# Designing a minibinder for a glutathione S-transferase

The target is glutathione S-transferase Mu 4-like isoform X1 from *Liolophura japonica*.

Target sequence: MVKFGYWSIRGYAQPIRYLMKYAGQPFEEKLYHQKGPPDFDKSEWRNVKDKLNLDFPNLPYYLDEKEGVRLSQSKAILLYLARKHKLVATKEEDIQRQDVVFFESIDLHNSFFFLTYQPSFLEMREDYVAKDLPLKLKLFEDFLGDRKFFVGDKVNFADFNVYEAIYVHTVLAPDCLKDFPKLRAFMKRFEELKGVKEYIKSKEHLKEPICSRASYFSNGNDEEPEEKK

Starting binder: SSFVEEVEEIIAEFKKNPFADKELVARLEELLKLLQEELARGSSDGFFEIMDLMRAIRVTIKLIRKRIKRKEEEAAAQ

Co-folded model of the target and the binder:
């Protein structure tokens, strides 16, 4: 049985979860829990991280004893699974589309996290949503064009990361896709993928939280503690 | 030891020792600077770990500074 470990959040793991569900690959998931302020304690993971024989101990991790695979790094795990399940492009022009949109989706996803972890998040939010986000989304809308998925008619591993990068922005700004009908259609097509559709309806599926408890956008944004005498 | 362990030690010291507050703030500010530099080097999955710890440091500095201010106000009222 494959073992997949991550925090009890979407974070960087969600594209991997979606890909494994789409591929019909069973896995046992270990969810680790972070505590709240003031230290946002992570000892549940810290206490075991060096006992898993990982070359670079971190979350997420992916362990398959049968195949002899022991990985960390979310993008390395996603790329390994993409090859395993034949979700990679093979023609040069398709590989170019795959690679550029994959890296652009990483940037889009990280722009959300960079914003929501800033102490100045509340001051920055309005301009980001009104000015920056529409410009970023338009580039993705135009790149998708009339295709069903970002590389072509079949889902590619990059689509999993694009979906999540856009999804987190729909939580930040629920109407952000109102002017992007092709992206809206893409989001629906992704959600209708076999395995993904069933997973989204399941109790296992995390709609939230997206971020750790240290985020200023957090679905459970914790109040900072007061000094005690 | 790790950055996390250093922050945990400082929090523990803050709770038990009311006389080191300015020193504790200075240590936390240096850690924050080091973490900002580490963030600039980039790491895909290390991003959350660094950002989480920076939040914890900022919260801790805020708490310690509130205690410093309260003690100064109490001393001025004497």
């Amino acid at each position: 049985m494959v073992k997949f470990g991550y925090w009890s959040i979407r974070g960087y793991a969600q594209p991997i979860r979606y890909l494994m569900k789409y591929a019909g690959q069973p896995f046992e998931e270990k969810l680790y829990h972070q505590k709240g302020p003031p230290d946002f304690d992570k000892s549940e993971w810290r206490n075991v991280k060096d006992k898993l024989n990982l070359d670079f101990p971190n979350l997420p991790y992916y362990l398959d004893e049968k195949e002899g695979v022991r990985l960390s790094q979310s993008k390395a795990i996603l790329l390994y699974l993409a090859r395993k399940h034949k979700l990679v492009a093979t023609k040069e022009e398709d590989i170019q589309r795959q690679d550029v949109v994959f890296f652009e989706s990483i940037d889009l996803h990280n722009s959300f996290f960079f914003l929501t972890y800033q102490p100045s998040f509340l001051e920055m939010r309005e301009d980001y949503v009104a000015k920056d986000l529409p410009l970023k989304l338009k580039l993705f809308e135009d790149f998708l064009g009339d295709r069903k998925f970002f590389v072509g008619d079949k889902v590619n591993f990059a689509d999993f990361n694009v979906y999540e990068a856009i999804y987190v922005h729909t939580v930040l700004a629920p109407d952000c896709l109102k002017d992007f009908p092709k992206l809206r259609a893409f989001m629906k097509r992704f959600e209708e993928l076999k395995g993904v559709k069933e997973y989204i309806k399941s109790k296992e599926h995390l709609k939230e939280p997206i971020c750790s408890r240290a985020s200023y956008f957090s679905n459970g944004n914790d109040e900072e503690p007061e000094e005690k005498k | 030891s790790s950055f996390v362990e250093e922050v945990e030690e400082i929090i523990a010291e803050f709770k038990k020792n009311p006389f080191a507050d300015k020193e504790l703030v200075a240590r936390l500010e240096e850690l924050l600077k080091l973490l900002q530099e580490e963030l600039a080097r980039g790491s895909s999955d290390g991003f959350f770990e660094i950002m989480d710890l920076m939040r914890a440091i900022r919260v801790t500095i805020k708490l310690i500074r509130k205690r410093i201010k309260r003690k100064e106000e109490e001393a001025a009222a004497q």

Nothing here has been assayed: the structures and all effects on binding are a model's predictions.

## Helix 3 and the target's aromatic residues

The first mutant is F47Y/R67K, both in binder helix 3. F47 rests against target F113 and F114, while R67 contacts target E227 and hydrogen-bonds to it through the backbone. The predicted effect is neutral, so the starting design remains the incumbent, the best so far. Y47 only grazes the target's rings, and K67 forms a salt bridge with target E227, so a loss and a gain may cancel.

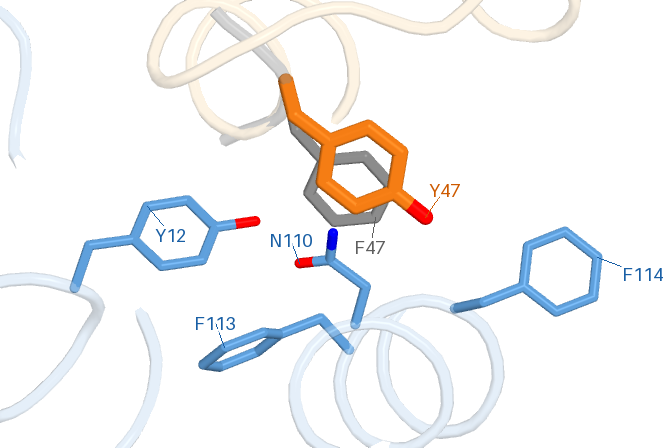
F47Y near target Y12, F113 and F114, with the old side chain gray, the new one orange and target residues blue. The close-ups each come from a single predicted structure, whose polar contacts are dashed; the discussion ignores those that don't recur across predictions.

In E8A/A56S, the helix 1 residue E8 starts out paired with target R46 but close to the like charges of D39 and D41. Binder A56 touches target D39 and F40. Predicted stability is about the same, and neither substitution is kept. A8 has no steady contact, while S56 hydrogen-bonds to the target backbone at P38 and D39. Removing E8 probably sheds attraction and repulsion together.

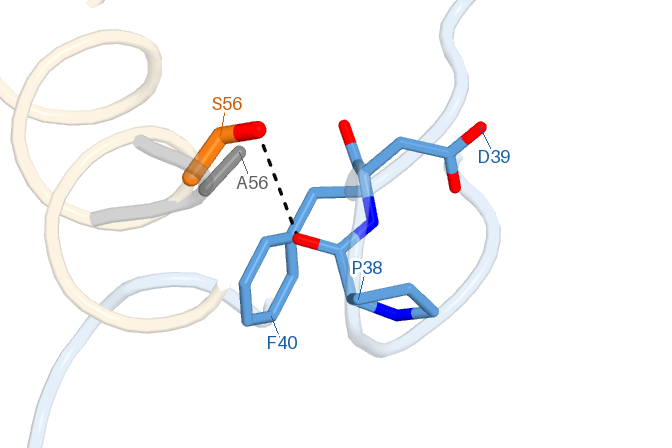
A56S beside target P38, D39 and F40.

Next comes L34I/F48M/M51Q. L34, in helix 2, has no steady target contact, F48 sits among target G11, Y12, F113 and Y117, and M51 leans on that same Y117. This mutant is predicted to stabilize the complex and becomes the incumbent. M48 keeps its neighbors and adds a backbone hydrogen bond to target Y12. Q51 still touches target Y117 and hydrogen-bonds to Q118 and the F113 backbone, while I34 stays out of contact. Flexible methionine may let the helix settle better, though no substitution can take the credit alone.

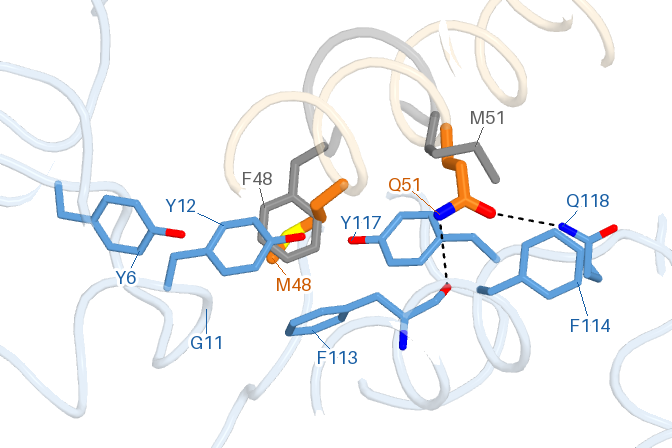
F48M/M51Q among target G11, Y12, F113, Y117 and Q118.

M54K alters a helix 3 residue with no regular partner on the target. The predicted effect is negative, and M54 stays. Lysine finds no partner either, but binder D45, F47 and E49 lose contacts with target Y12, N110 and N58, respectively. The cost may be indirect, through a shift in how the helix sits.

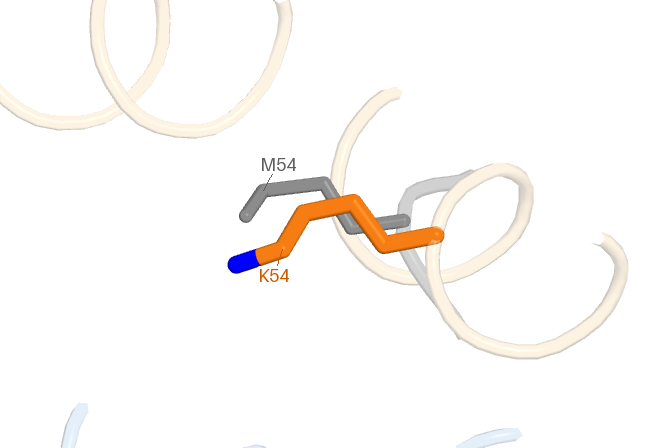
M54K, with no target residue close enough to draw.

## Helix 1 and the pocket around target Y12

E8W replaces the glutamate that pairs with target R46 near D41. Predicted stability hardly moves, and the incumbent stands. Tryptophan lies against both target residues. With alanine also tolerated in an earlier mutant, this salt bridge looks dispensable.

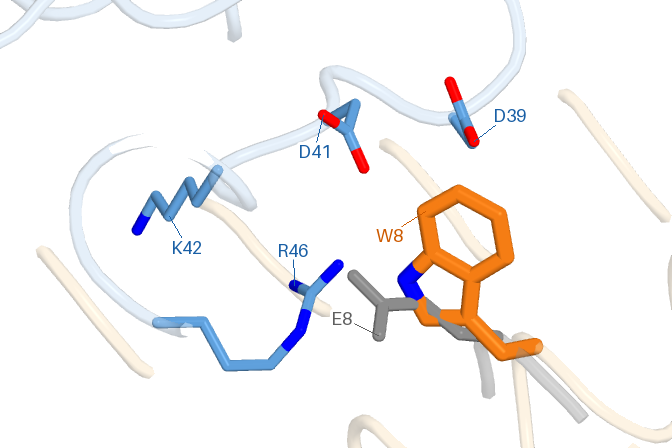
E8W near target D39, D41, K42 and R46.

M48Q changes the methionine nestled among target G11, Y12, F113 and Y117. It is predicted to destabilize the complex and is dropped. Glutamine trades those neighbors for a hydrogen bond to target Y6 and contact with S212, and binder Q51 loses its bond to the target F113 backbone. A polar amide seems a poor substitute for hydrophobic packing in this aromatic pocket.

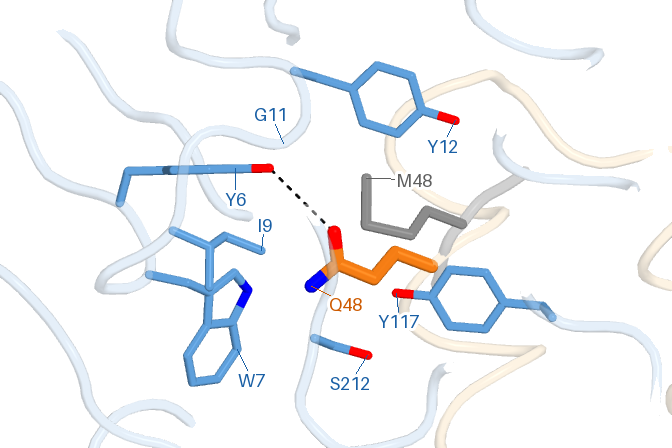
M48Q with target Y6, G11, Y12, Y117 and S212.

Back on helix 1, I11F enlarges a side chain that touches target D39. The predicted effect is neutral, so I11 remains. The ring meets target P38 instead, apparently swapping one peripheral contact for another.

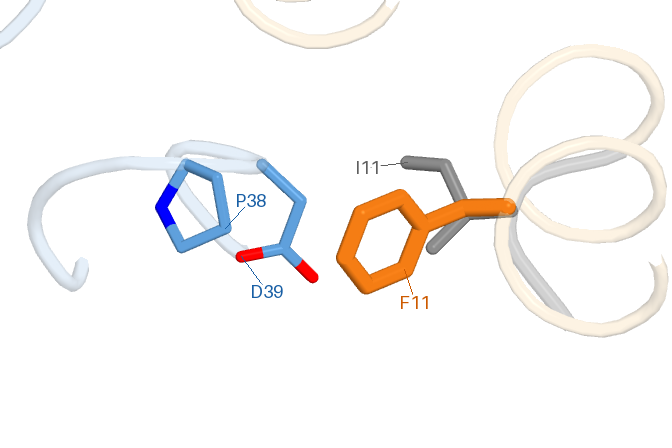
I11F beside target P38 and D39.

## Along helix 3, from target S74 to the acidic tail

D45F/V59H changes two distant sites. D45 touches target Y12 and Q73 and hydrogen-bonds to both the side chain and backbone of S74, while V59 contacts target P38, F40 and E226. The predicted effect is strongly negative, and the mutant is discarded. The binder can no longer be placed reliably, so there are no new contacts to read. Phenylalanine cannot make aspartate's hydrogen bonds, a plausible cause, but H59 may contribute.

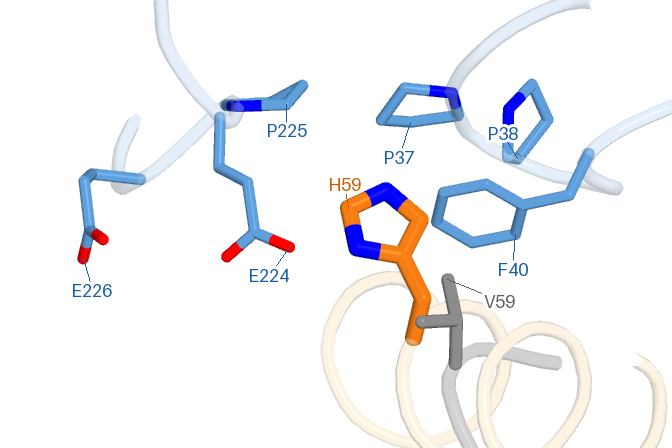
V59H with target P38, F40, E224 and E226.

In F47S/V59W/T60M, the original F47 lies against target N110, F113 and F114, V59 meets target P38, F40 and E226, and T60 just brushes P38. The combination is predicted to destabilize the complex and is not kept. S47 loses touch with the target, although W59 spreads across target P37, P38, F40 and D222 through P225, and M60 rests on P38. The added contact may fail to repay the lost aromatic packing.

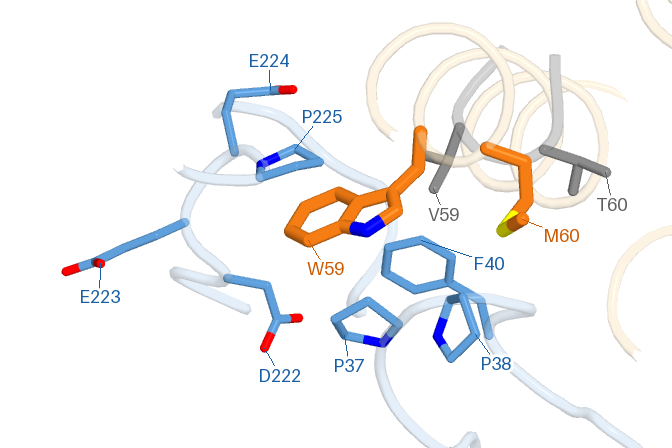
V59W/T60M near target P37, P38, F40 and D222 through P225.

F47R/L63D puts charges at two hydrophobic positions: F47, on target N110, F113 and F114, and L63, on target P38. It is predicted to destabilize the complex severely, leaving the incumbent in place. No trustworthy binding arrangement emerges. Pressing either charge against a nonpolar surface could be costly, and D63 might also repel the target's acidic tail.

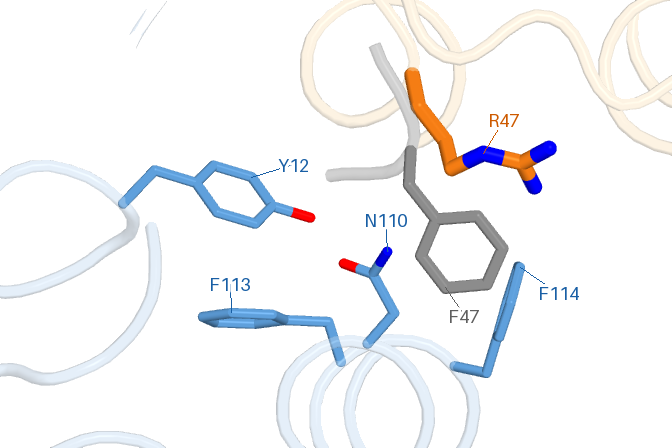
F47R with target Y12, N110, F113 and F114.

K62H replaces a lysine that lies along target E226 and hydrogen-bonds to the backbone of E226 and K229. Predicted stability is essentially unchanged, and K62 is retained. Histidine makes no lasting contact, suggesting that these bonds to the tail contribute little.

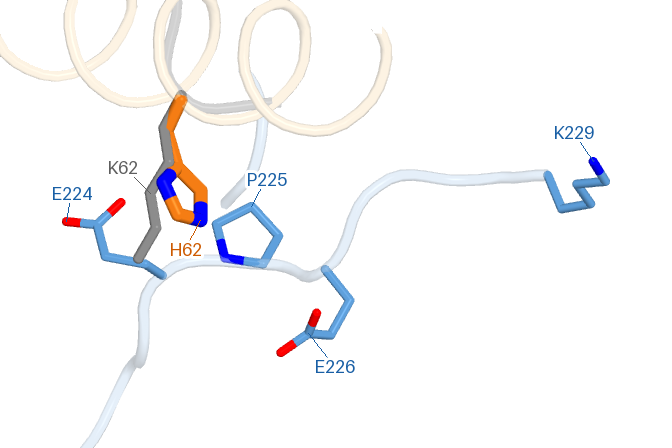
K62H near target E224, P225, E226 and K229.

## The polar contacts of helix 3

I11V/M48I/E49A alters I11 on target D39, M48 in the aromatic pocket, and E49, which hydrogen-bonds to target N58. The predicted effect is neutral, and none of these carries forward. V11 loses its contact and A49 only skims target K42, but I48 still meets target Y12, F113 and Y117. The pocket appears to accept several hydrophobic shapes.

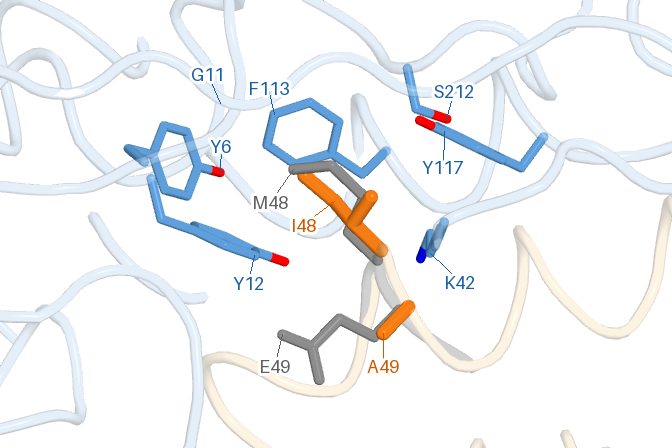
M48I/E49A with target Y12, K42, F113 and Y117.

E49D/A75E shortens the glutamate bonded to target N58 and changes an alanine with no steady target contact. The predicted effect is positive, making this the new incumbent. D49 keeps the hydrogen bond and adds a salt bridge to target K42, which binder D52 now also lies against. E75 finds no partner, so a better-placed carboxylate at 49 is the likelier explanation, though the pair is not tested separately.

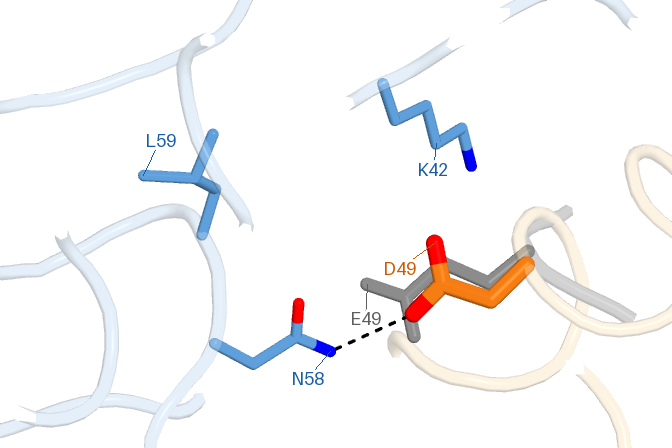
E49D beside target K42, N58 and L59.

S43A/D45Y/V59F starts from a loop serine that grazes target N110, an aspartate bonded to target S74 and now also K75, and a valine touching target P38 and E224. The mutant is predicted to destabilize the complex greatly and is set aside. Its placement is too uncertain to yield contacts. As with D45F/V59H, a ring at 45 may disrupt a polar anchor, but both mutants also change position 59.

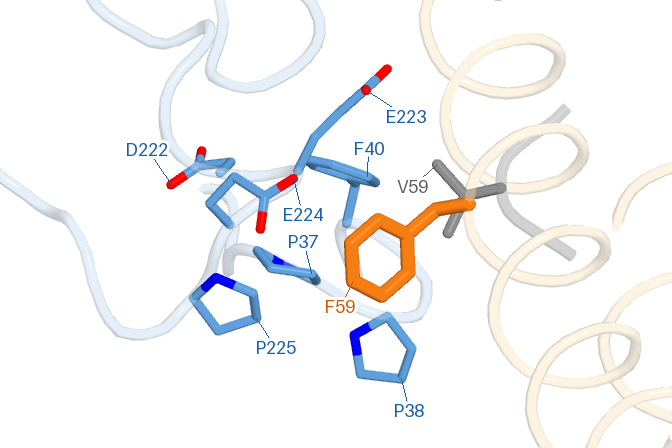
V59F with target P38, F40, E224 and P225.

D45E/D49E/R55I lengthens the aspartate at target S74 and K75 and the one at target K42 and N58. It also replaces R55, which lies on target F40, hydrogen-bonds to Y216 and the A214 backbone, and pairs with E224. The predicted effect is negative, and the incumbent holds. E45 has no steady contact, E49 keeps only target N58, and I55 touches target Y117, A214 and Y216 without polar bonds. Keeping the charge seems insufficient when the reach changes, although losing arginine could also explain the result.

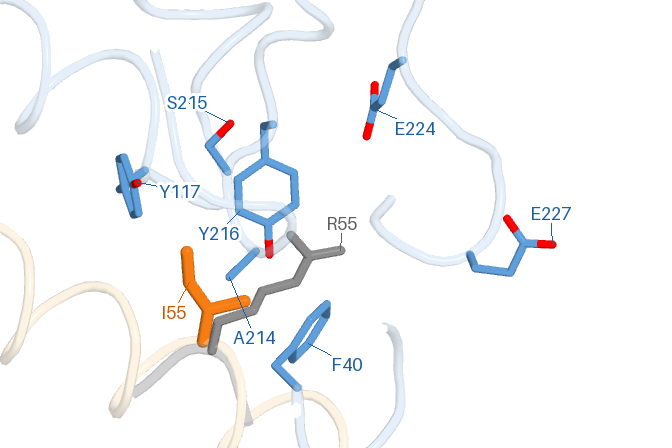
R55I among target F40, Y117, A214, Y216 and E224.

## Helix 2

R27M changes a helix 2 arginine that has no steady contact with the target. It is predicted to stabilize the complex substantially and becomes the incumbent. M27 and binder L31 now rest on target D39, binder I34 meets target R46, and binder R41 reaches target F56. Meanwhile, binder E8 loses its salt bridge to target R46, and binder L39 leaves target F114. The gain probably reflects a repositioning that brings this face of helix 2 against the target, more than methionine's own contact.

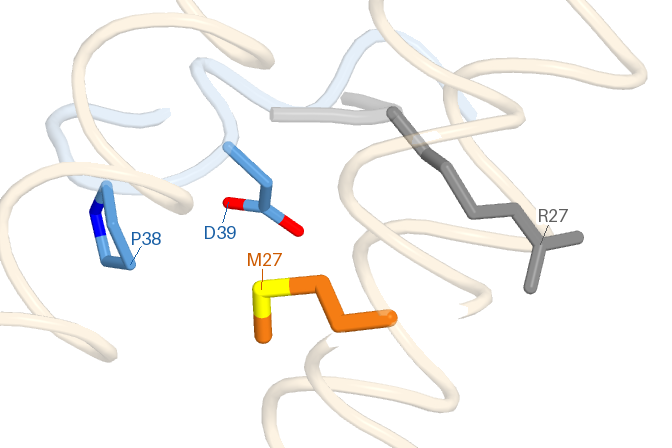
R27M near target P38 and D39, with the old binder laid onto the new pose.

## The whole interface

That mutant is the best design overall. It carries R27M/L34I/F48M/E49D/M51Q/A75E and is predicted to form a far more stable complex than the start, with a confidently modelled interface.

Final binder: SSFVEEVEEIIAEFKKNPFADKELVAMLEELLKILQEELARGSSDGFMDIQDLMRAIRVTIKLIRKRIKRKEEEEAAQ

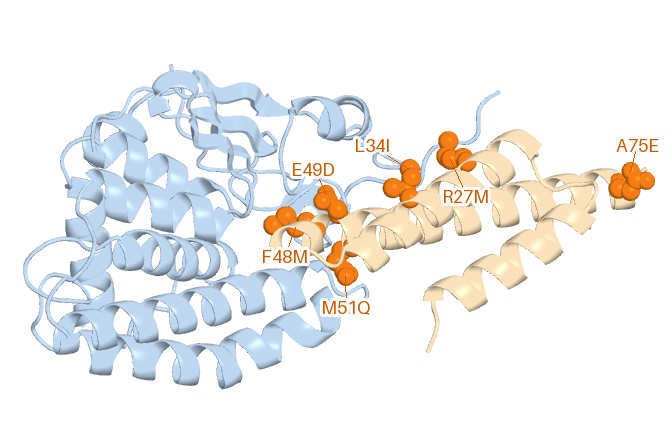
The final complex, with the target pale blue, the binder pale orange and side chains that differ from the start as orange spheres.

The predictions favor a helix 3 that combines hydrophobic packing with well-placed polar groups. Binder position 47 suits phenylalanine against target F113 and F114, and position 48 suits methionine or isoleucine among target Y12, F113 and Y117. Short aspartates are favored at 45, facing target S74 and K75, and at 49, facing target K42. Binder D52 and R55 add hydrogen bonds to the target loop around S212 and A214, while V59 and L63 cover target P38 and P225, though none of these four is tested alone. Methionine at 27 is favored over arginine, apparently because it helps helix 2 engage.

Binder positions 8, 11 and 62 look tolerant in the designs where they are varied. The predictions disfavor glutamine at 48 and lysine at 54. On the less direct evidence of combined substitutions, they also argue against larger residues at 45 or 59, serine or arginine at 47, isoleucine at 55 and aspartate at 63.